# A nanobody against RsfS: review of the interface

The chemical problem on this face of RsfS, the ribosomal silencing factor from Pseudomonadota, is to cover exposed leucines and aromatic rings while accommodating the acidic side chains and loop backbone beside them. Burying hydrocarbon is favorable, but burying a polar group without a partner has a cost. All structures and outcomes here are computed predictions of the interface, not measurements.

Target sequence: MTSEQLKDFVVKLLDEKKATNIHVIDVRGKSALTDFMVIASGTSSRQVSSLAEILQTSLHKEKIRALSLEGRSEGEWVLMDLNDVIVHLFKPEIRDHYNLETLWAEGEKSISAQRGLPSTLTP

Starting nanobody: QVQLQESGGGLVQAGGSLRLSCVASGRNFSDDVMVWFRQAPGKERKFVAAILDELIHYAESVKGRFTISRDNAKNTVHLQMNSLKPEDTAVYYCHSMDVRAPRDYWGKGTQVTVSS

This is the structural model for those sequences.
């Protein structure tokens, strides 16, 4: 699986599992640290922890194991290091403190923000 | 022990310039997202600028006036502030965010006051 395919797999799964405010930062050619950073929110600590577990389980079926997974027990800020893709999952109030996605809002659109407008029936 | 120490704040007239520095110790921050925030009296802390390798981003209110840079050999991040305005008056904080772990670090802040 290429880094771009891995990023797409993570984004699709987070969206299917109702993560919100999904942002992708493409760092290829600008940093040697990783290829993509994926930032998303859960609605609660429990959902953040659950999203991390779902990602890990689903990636394991694809024979992909994270280099690390930290913060899952608290569910406030979870980081999953997939080498070529780094995933950050936040509670909403914790995410506001770090403003990480506002640093460079390029790349993949915020899919869940468009779907998170329940006052309209026209997505 | 990780420490971030800001310096370079002070009193300056509108239209003037200041250069802030943030020196980090206790960790190699070349792989961190380094961020400047500011907090005006009675206001919430606001994003100013961030740098990770060649990725640089500015708040709209400071674009074209402020320049973030870093010197990895000295473990130092700078904020060059030009064309300063009274609304730039705030405590400026240096922030380091680990990209590979859910950990971050804050400096104690440096006061910038811009008089008209």
């Amino acid at each position: 699986m290429t880094s771009e395919q891995l990023k797409d797999f993570v984004v699709k799964l987070l969206d299917e599992k109702k993560a919100t405010n999904i942002h992708v930062i493409d760092v290829r050619g600008k940093s040697a640290l990783t290829d993509f950073m994926v930032i998303a929110s859960g609605t609660s600590s429990r959902q953040v922890s659950s999203l991390a577990e779902i990602l890990q389980t689903s990636l394991h079926k694809e024979k992909i194991r994270a280099l690390s997974l930290e913060g899952r027990s608290e569910g406030e800020w979870v980081l999953m290091d997939l080498n070529d893709v780094i995933v950050h999952l936040f509670k909403p109030e914790i995410r506001d403190h770090y403003n990480l996605e506002t640093l460079w809002a390029e790349g993949e659109k915020s899919i869940s923000a468009q779907r998170g407008l329940p006052s309209t029936l026209t997505p | 022990q990780v420490q971030l120490q800001e310096s370079g704040g002070g009193l300056v007239q509108a239209g003037g310039s200041l250069r802030l520095s943030c020196v980090a110790s206790g960790r190699n921050f070349s792989d961190d997202v380094m961020v400047w925030f500011r907090q005006a009296p009675g206001k919430e802390r606001k994003f100013v600028a961030a740098i990770l390798d060649e990725l640089i981003h500015y708040a709209e209110s400071v674009k074209g006036r402020f320049t973030i840079s870093r010197d990895n050999a000295k473990n130092t991040v700078h904020l060059q502030m030009n064309s300063l305005k009274p609304e730039d008056t705030a405590v400026y904080y240096c922030h380091s965010m680990d990209v590979r772990a859910p950990r971050d670090y804050w400096g104690k802040g440096t006061q910038v006051t811009v008089s008209s």

Numbering is sequential along each chain, with no antibody scheme applied, and mutations always refer to the binder. Each candidate is made from and compared with the working design, the best so far.

## CDR2 and CDR3 across the site

Predicted binding affinity following L55V + R103G turns out much lower. In the starting design, binder Leu55 lies against target Lys30 and Trp104, and binder Arg103 forms a salt bridge with target Glu70. Glycine cannot make that bridge, but the candidate has no reliable pose, so neither mutation can be singled out.

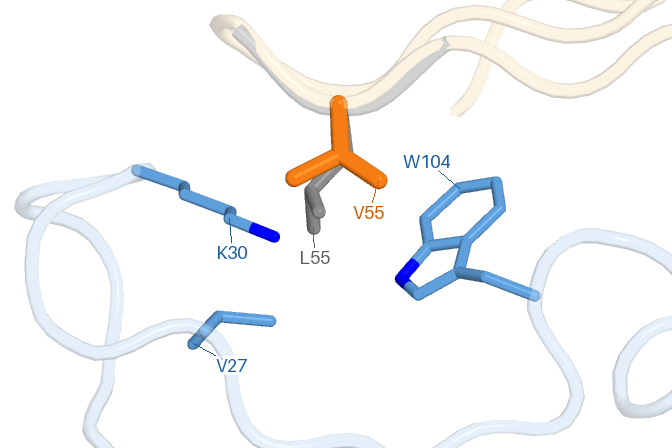
L55V overlaid on the earlier pose by target Val27, Lys30 and Trp104, with the old side chain gray, the new one orange and target residues blue. The close-ups each come from a single predicted structure, whose polar contacts are dashed; the text follows the consensus of the predictions, so the two can differ.

A50I + E54D + V99Y likely disfavors complex formation. In CDR2, Ile50 keeps the contact with target Leu103, and Asp54 the backbone hydrogen bond to target Lys30. In CDR3, where valine only grazed the target, Tyr99 reaches its Leu33, Thr34 and Ile86. Binder Asp104, however, loses its hydrogen bond to target Tyr98, which may outweigh the added contact.

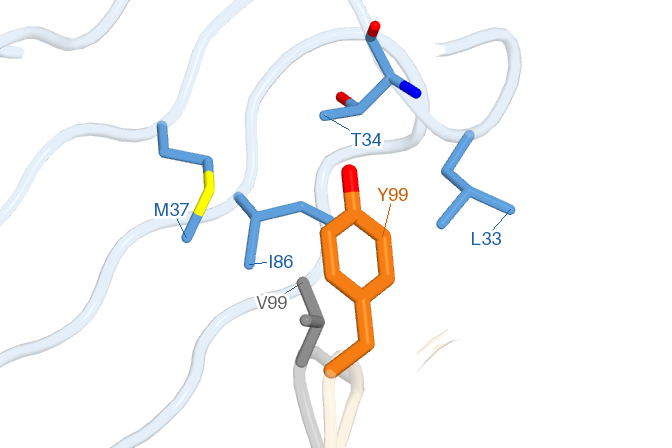
V99Y beside target Leu33, Thr34, Met37 and Ile86.

For the V99L variant, the predicted affinity declines. Leucine meets target Leu33 and Met37, and binder Val33 gains target Leu103, but the pose shifts. Binder Phe47 leaves target Leu103 and the Arg103 bridge to target Glu70 breaks, so in this background the larger side chain seems to cost more than it adds.

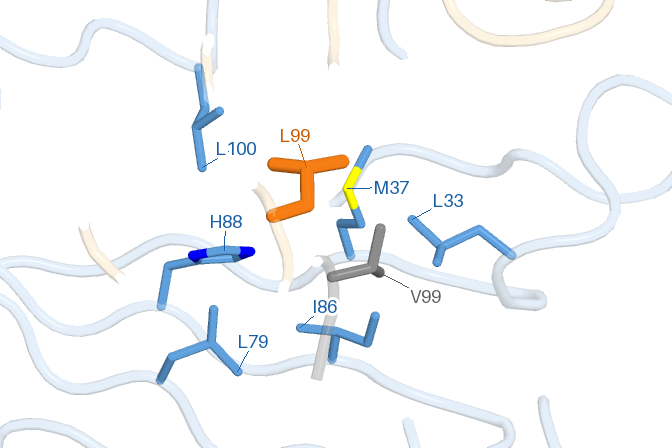
V99L among target Leu33, Met37, Leu79 and Ile86.

Computed affinity following L55N + V99P + R100K turns out far lower, and the binder cannot be placed with confidence. Its Arg100 had hydrogen-bonded to the backbone of target Leu33 and rested against target Ile86. Lysine keeps the charge without the flat guanidinium group, though the polar residue at 55 or the backbone restraint at 99 could also be responsible.

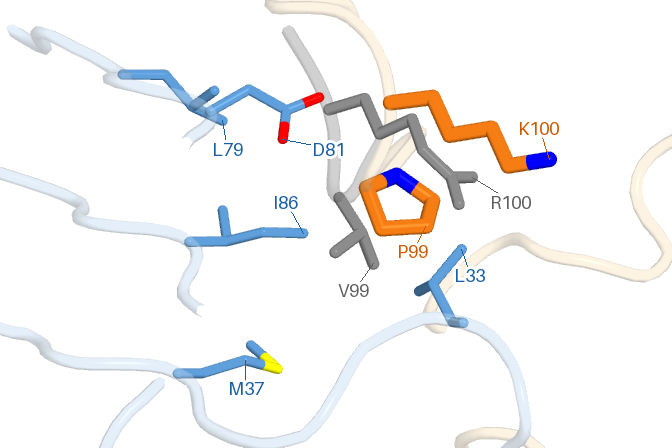
R100K and V99P overlaid on the earlier pose near target Leu33, Asp81 and Ile86.

L55Y + P102Y likely disfavors complex formation strongly, and no dependable pose emerges. Binder Pro102 had fitted against target Glu70, Trp77 and Leu79. Tyrosine adds bulk at both positions and removes proline's restraint on CDR3, any of which might spoil the fit.

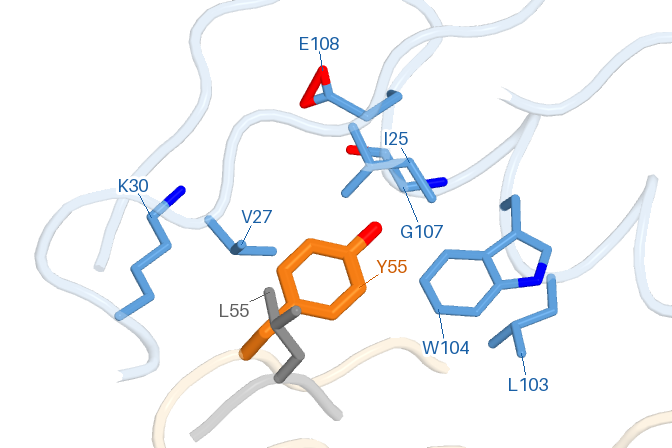
L55Y near target Val27, Lys30 and Trp104.

## Around target Trp77 and Tyr98

For the D31Y + R100Q + D104S variant, the modelled affinity declines, with the pose again uncertain. The original residues touched target Leu33 (from binder positions 31 and 100) and target Trp77 and Tyr98 (from 104). With several supports altered at once, the cause stays open.

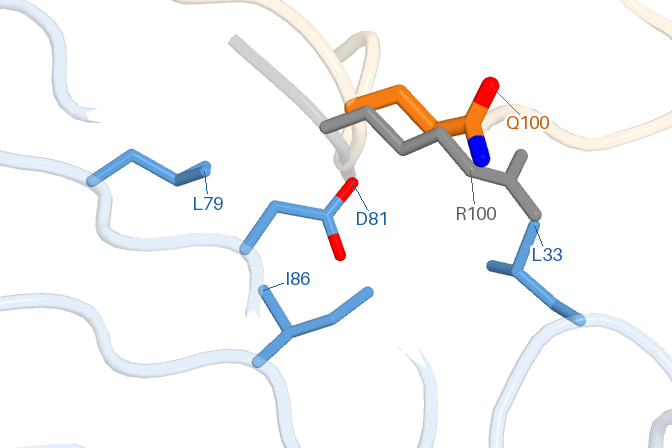
R100Q overlaid on the earlier pose near target Leu33, Asp81 and Ile86.

Predicted affinity following D98N + D104I turns out lower. Binder position 98 remains marginal to the interface. Ile104 still touches target Trp77 and Tyr98 but cannot hydrogen-bond to the tyrosine as aspartate did, a plausible reason for the decline.

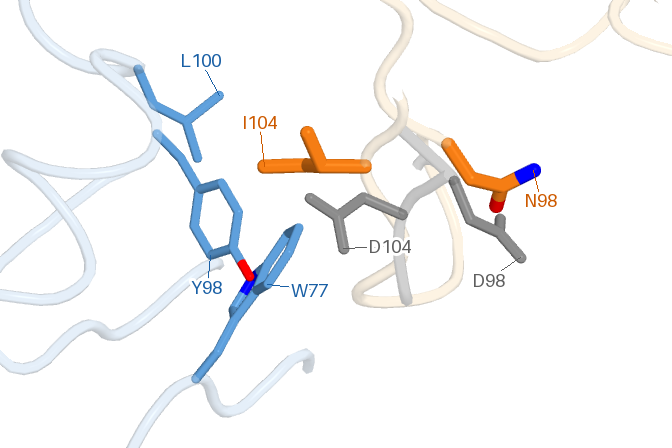
D104I and D98N, with target Trp77, Tyr98 and Leu100.

H57N + M97L + D98P likely favors complex formation, and this candidate becomes the working design. Binder His57 hydrogen-bonded to the backbone of target Thr102, and Asn57 bonds to that of Leu103 as well. Binder Leu97 lies against target Trp77 and Tyr98, where methionine met Trp77 and Leu100.

Binder Pro98 has no lasting contact but may stiffen CDR3. Nearby, Arg100 gains a hydrogen bond to the backbone of target Asn83, while binder Asp104 leaves target Trp77. The credit belongs to the set.

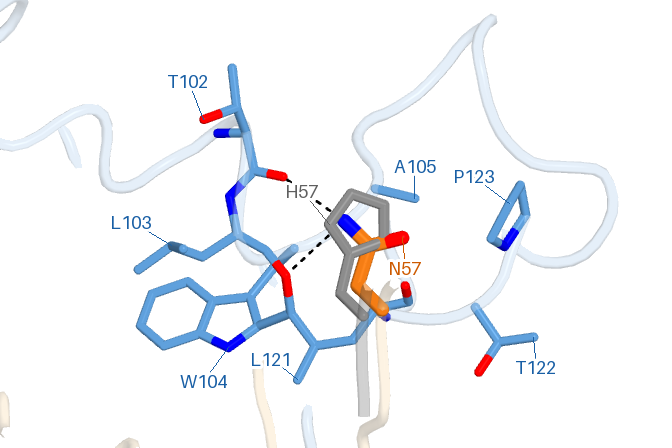
H57N beside target Thr102, Leu103 and Trp104.

## The target's Leu33 loop

For the S30R + R100Q variant, the predicted affinity declines steeply and no trustworthy pose remains. Binder Ser30 only brushed target Leu33, whereas Arg100 in the working design bonds to the backbone of target Leu33 and Asn83 and pairs with target Asp81. Neutral glutamine cannot form that salt bridge, making it the likelier culprit.

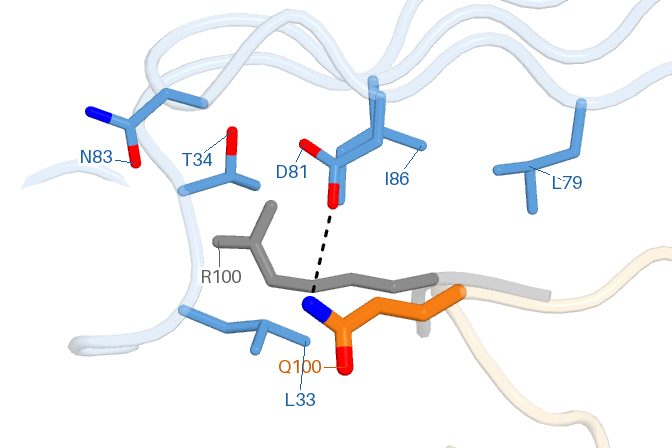
R100Q near target Leu33, Asp81 and Asn83.

Computed affinity following D31E + V35R + V99L turns out essentially unchanged, so the working design stays. Binder Glu31 retains target Leu33, and Leu99 trades target Met37 for Leu33. The pose shifts, and binder Asp53 gains target Leu33 and a hydrogen bond to the Ala32 backbone. Binder Arg35 gives up valine's contact with target Leu103, so gains and losses may cancel.

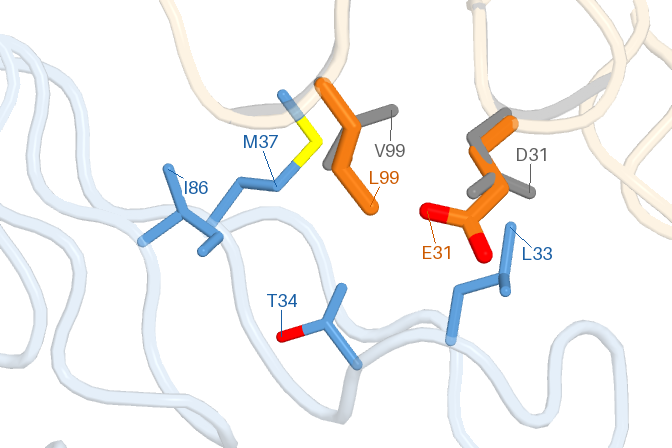
V99L and D31E near target Leu33, Thr34 and Met37.

V33I + V99L likely favors complex formation and is carried forward. In CDR1, Ile33 keeps valine's contact with target Trp104, which binder Ala50 now also touches. Binder Leu99 moves from target Met37 to Leu33 and Thr34. Binder Asp53 again gains the target's Ala32 backbone and Leu33, although Asn57 loses its bond to target Thr102. Since V99L alone was unfavorable in the starting design, its value appears to depend on the surrounding residues.

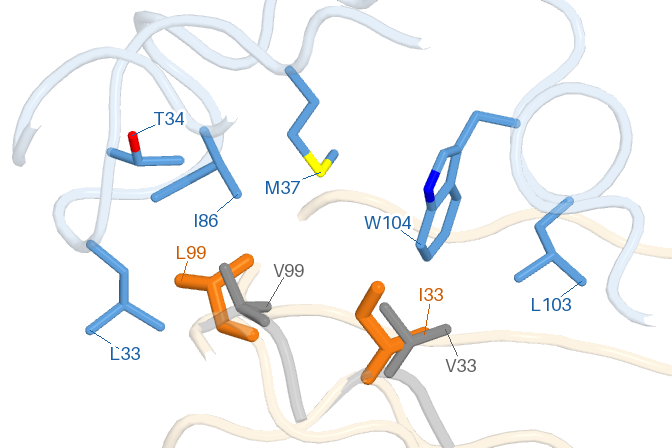
V99L and V33I, with target Leu33, Thr34 and Trp104.

## Target Glu70 and the Trp104 helix

For the P102R + D104G variant, the expected affinity declines. Binder Arg102 keeps proline's neighbors and adds a salt bridge to target Glu70, plus hydrogen bonds with Glu70 and the Trp77 backbone. But Gly104 lets go of target Tyr98, the pose shifts, and the binder loses the Arg103 bridge, the Asp53 bond to target Ala32 and the Leu97 contact with target Leu100. The new bridge seems merely to replace the old one, perhaps in a floppier loop.

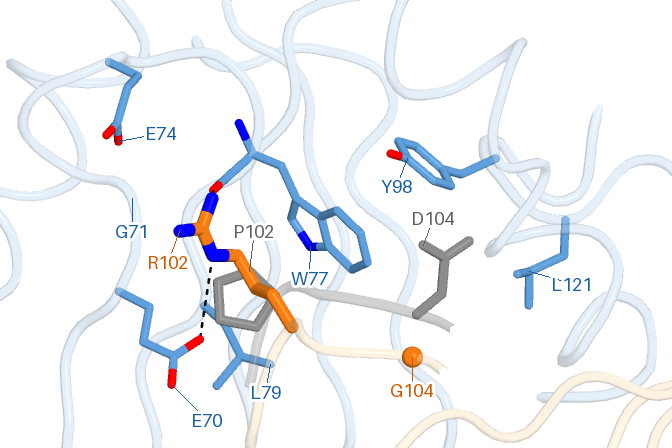
P102R and D104G near target Glu70, Trp77 and Tyr98.

Predicted affinity following N57M turns out about the same, and asparagine is retained. Methionine gives up the hydrogen bond to the target Leu103 backbone and touches target Gly107. In the shifted pose, binder Ile33, Phe47 and Leu55 find new contacts while Ala50 and Leu52 leave target Trp104, apparently an even exchange.

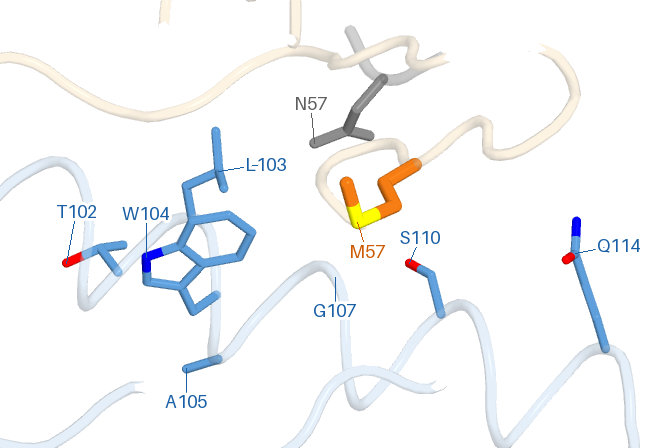
N57M near target Leu103, Trp104 and Gly107.

L55P likely favors complex formation, and it joins the working design. Leucine had touched target Val27, Lys30 and Trp104, whereas proline makes no persistent contact. Binder Leu52 now reaches target Leu33 and Ile56 reaches target Trp104. Among the losses is the backbone bond from binder Glu54 to target Lys30. Proline probably acts by shaping CDR2 so that its neighbors fit better.

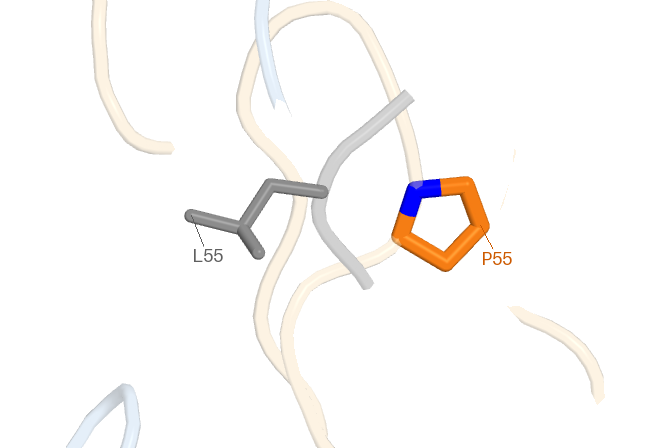
L55P, with the old binder overlaid on the new pose and no target residue close enough to draw.

## From target Lys30 to Asp81

For the S30F + R100H + D104L variant, the modelled affinity declines sharply, with no credible pose. Binder Ser30 had no stable contact to lose. Histidine, shorter than arginine and mostly neutral, is a poor substitute opposite target Asp81, and leucine cannot hydrogen-bond to target Tyr98. Either could contribute.

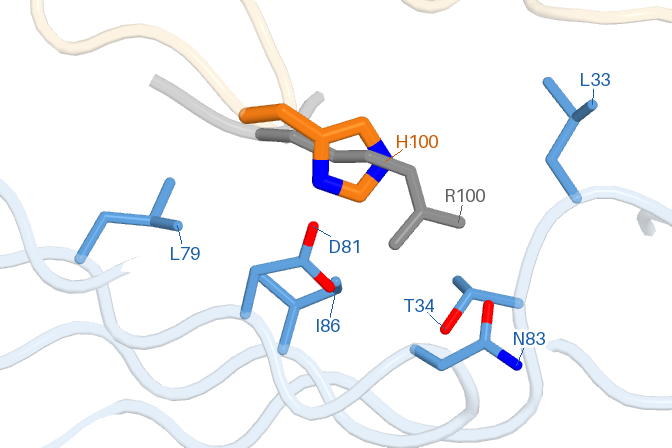
R100H overlaid on the earlier pose near target Leu33, Asp81 and Asn83.

Predicted affinity following N28T + P55L + L99I turns out much lower. Binder position 28 stays clear of the target. Restoring Leu55 recovers target Lys30 and Trp104, and the Glu54 backbone bond returns, while binder Ile99 keeps target Leu33 but not Thr34. The pose shifts, separating binder Phe37, Leu52 and Asp53 from target Leu117, Leu33 and Ala32, respectively. This fits a benefit from Pro55, though branching at 99 may also matter.

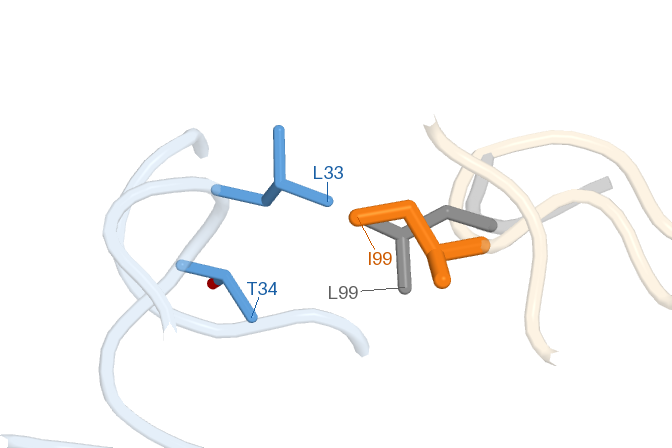
L99I beside target Leu33 and Thr34.

E54V + A101N likely disfavors complex formation. Both positions remain peripheral, 54 near target Lys30 and 101 near target Glu70 and Leu79. Binder Arg103 loses its salt bridge to Glu70, which may explain the decline, although the contacts do not show why it breaks.

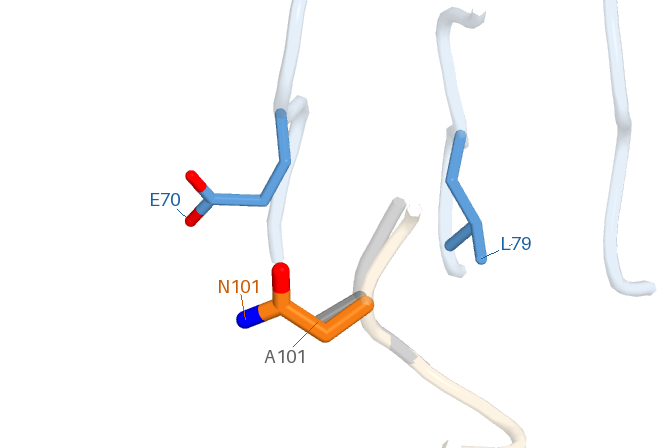
A101N beside target Glu70 and Leu79.

For the D31R + L52Y variant, the computed affinity declines. Binder Arg31 loses aspartate's slight touch on target Leu33, while Tyr52 keeps leucine's contact there. Although binder Leu97 and Leu99 gain contacts, Asp53 loses target Leu33 and its hydrogen bond to target Ser31, and Phe37 leaves target Leu117. The larger ring may crowd its neighbor.

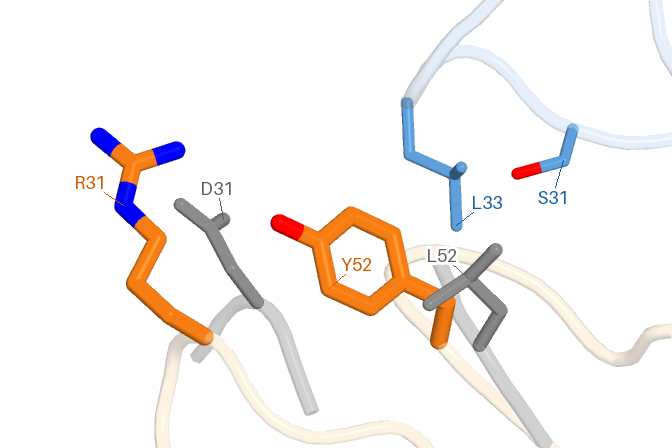
L52Y and D31R near target Ser31 and Leu33.

Predicted affinity following R100W turns out far lower. Tryptophan still covers target Asp81 and Ile86, but the salt bridge and the hydrogen bonds to the target's Leu33 and Asn83 backbone disappear. Binder Leu99 gains target Ile86, and Phe37 loses target Leu117. This single mutation suggests that the site needs arginine's charge and hydrogen-bond donors, and that bulk cannot replace them.

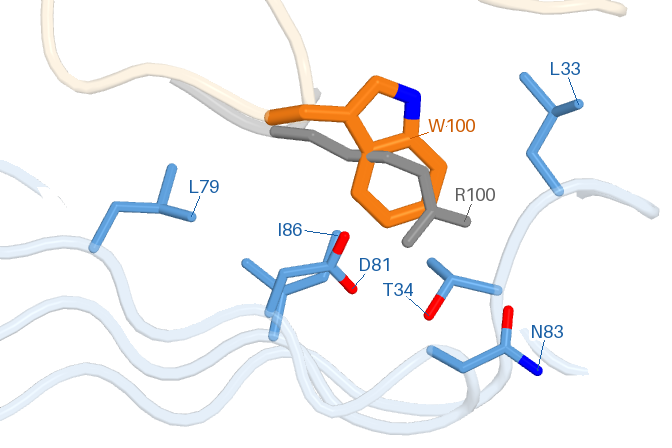
R100W among target Leu33, Asp81, Asn83 and Ile86.

## What RsfS wants from a binder

The best design carries V33I + L55P + H57N + M97L + D98P + V99L. It is predicted to bind far better than the start, with a confidently modelled interface.

Final sequence: QVQLQESGGGLVQAGGSLRLSCVASGRNFSDDIMVWFRQAPGKERKFVAAILDEPINYAESVKGRFTISRDNAKNTVHLQMNSLKPEDTAVYYCHSLPLRAPRDYWGKGTQVTVSS

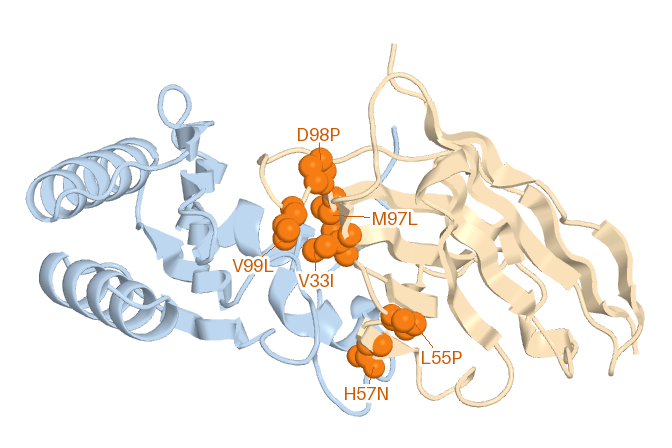
The final complex, with the target pale blue, the binder pale orange and the mutated side chains as orange spheres.

Above all, the predictions favor arginine at binder position 100, paired with target Asp81 and the backbone of target Leu33 and Asn83. Every candidate replacing it fares worse, though only tryptophan is tested alone. With less direct evidence, they favor binder Arg103 opposite target Glu70, Asp104 bonded to target Tyr98, and Asp53 bonded to target Ser31 and Ala32. Binder position 57 tolerates either asparagine or methionine.

Between these polar anchors, the favored side chains are mostly aliphatic: binder Ile33 and Ile56 on target Trp104, Leu52 and Leu99 on target Leu33, Leu97 on target Tyr98 and Leu100, and Pro102 on target Trp77 and Leu79. The framework adds aromatic cover, with Phe47 on target Leu103 and Ile111, Phe37 on Leu117, and Trp106 on Leu121 and Pro123. Proline is favored at binder position 55, and possibly 98, apparently for loop shape.

The predictions argue against trading the polar anchors for hydrophobic bulk, and against new contacts that pull established ones apart. Tyrosine at binder positions 52, 55, 99 or 102 appears only in weaker candidates, although always alongside other mutations.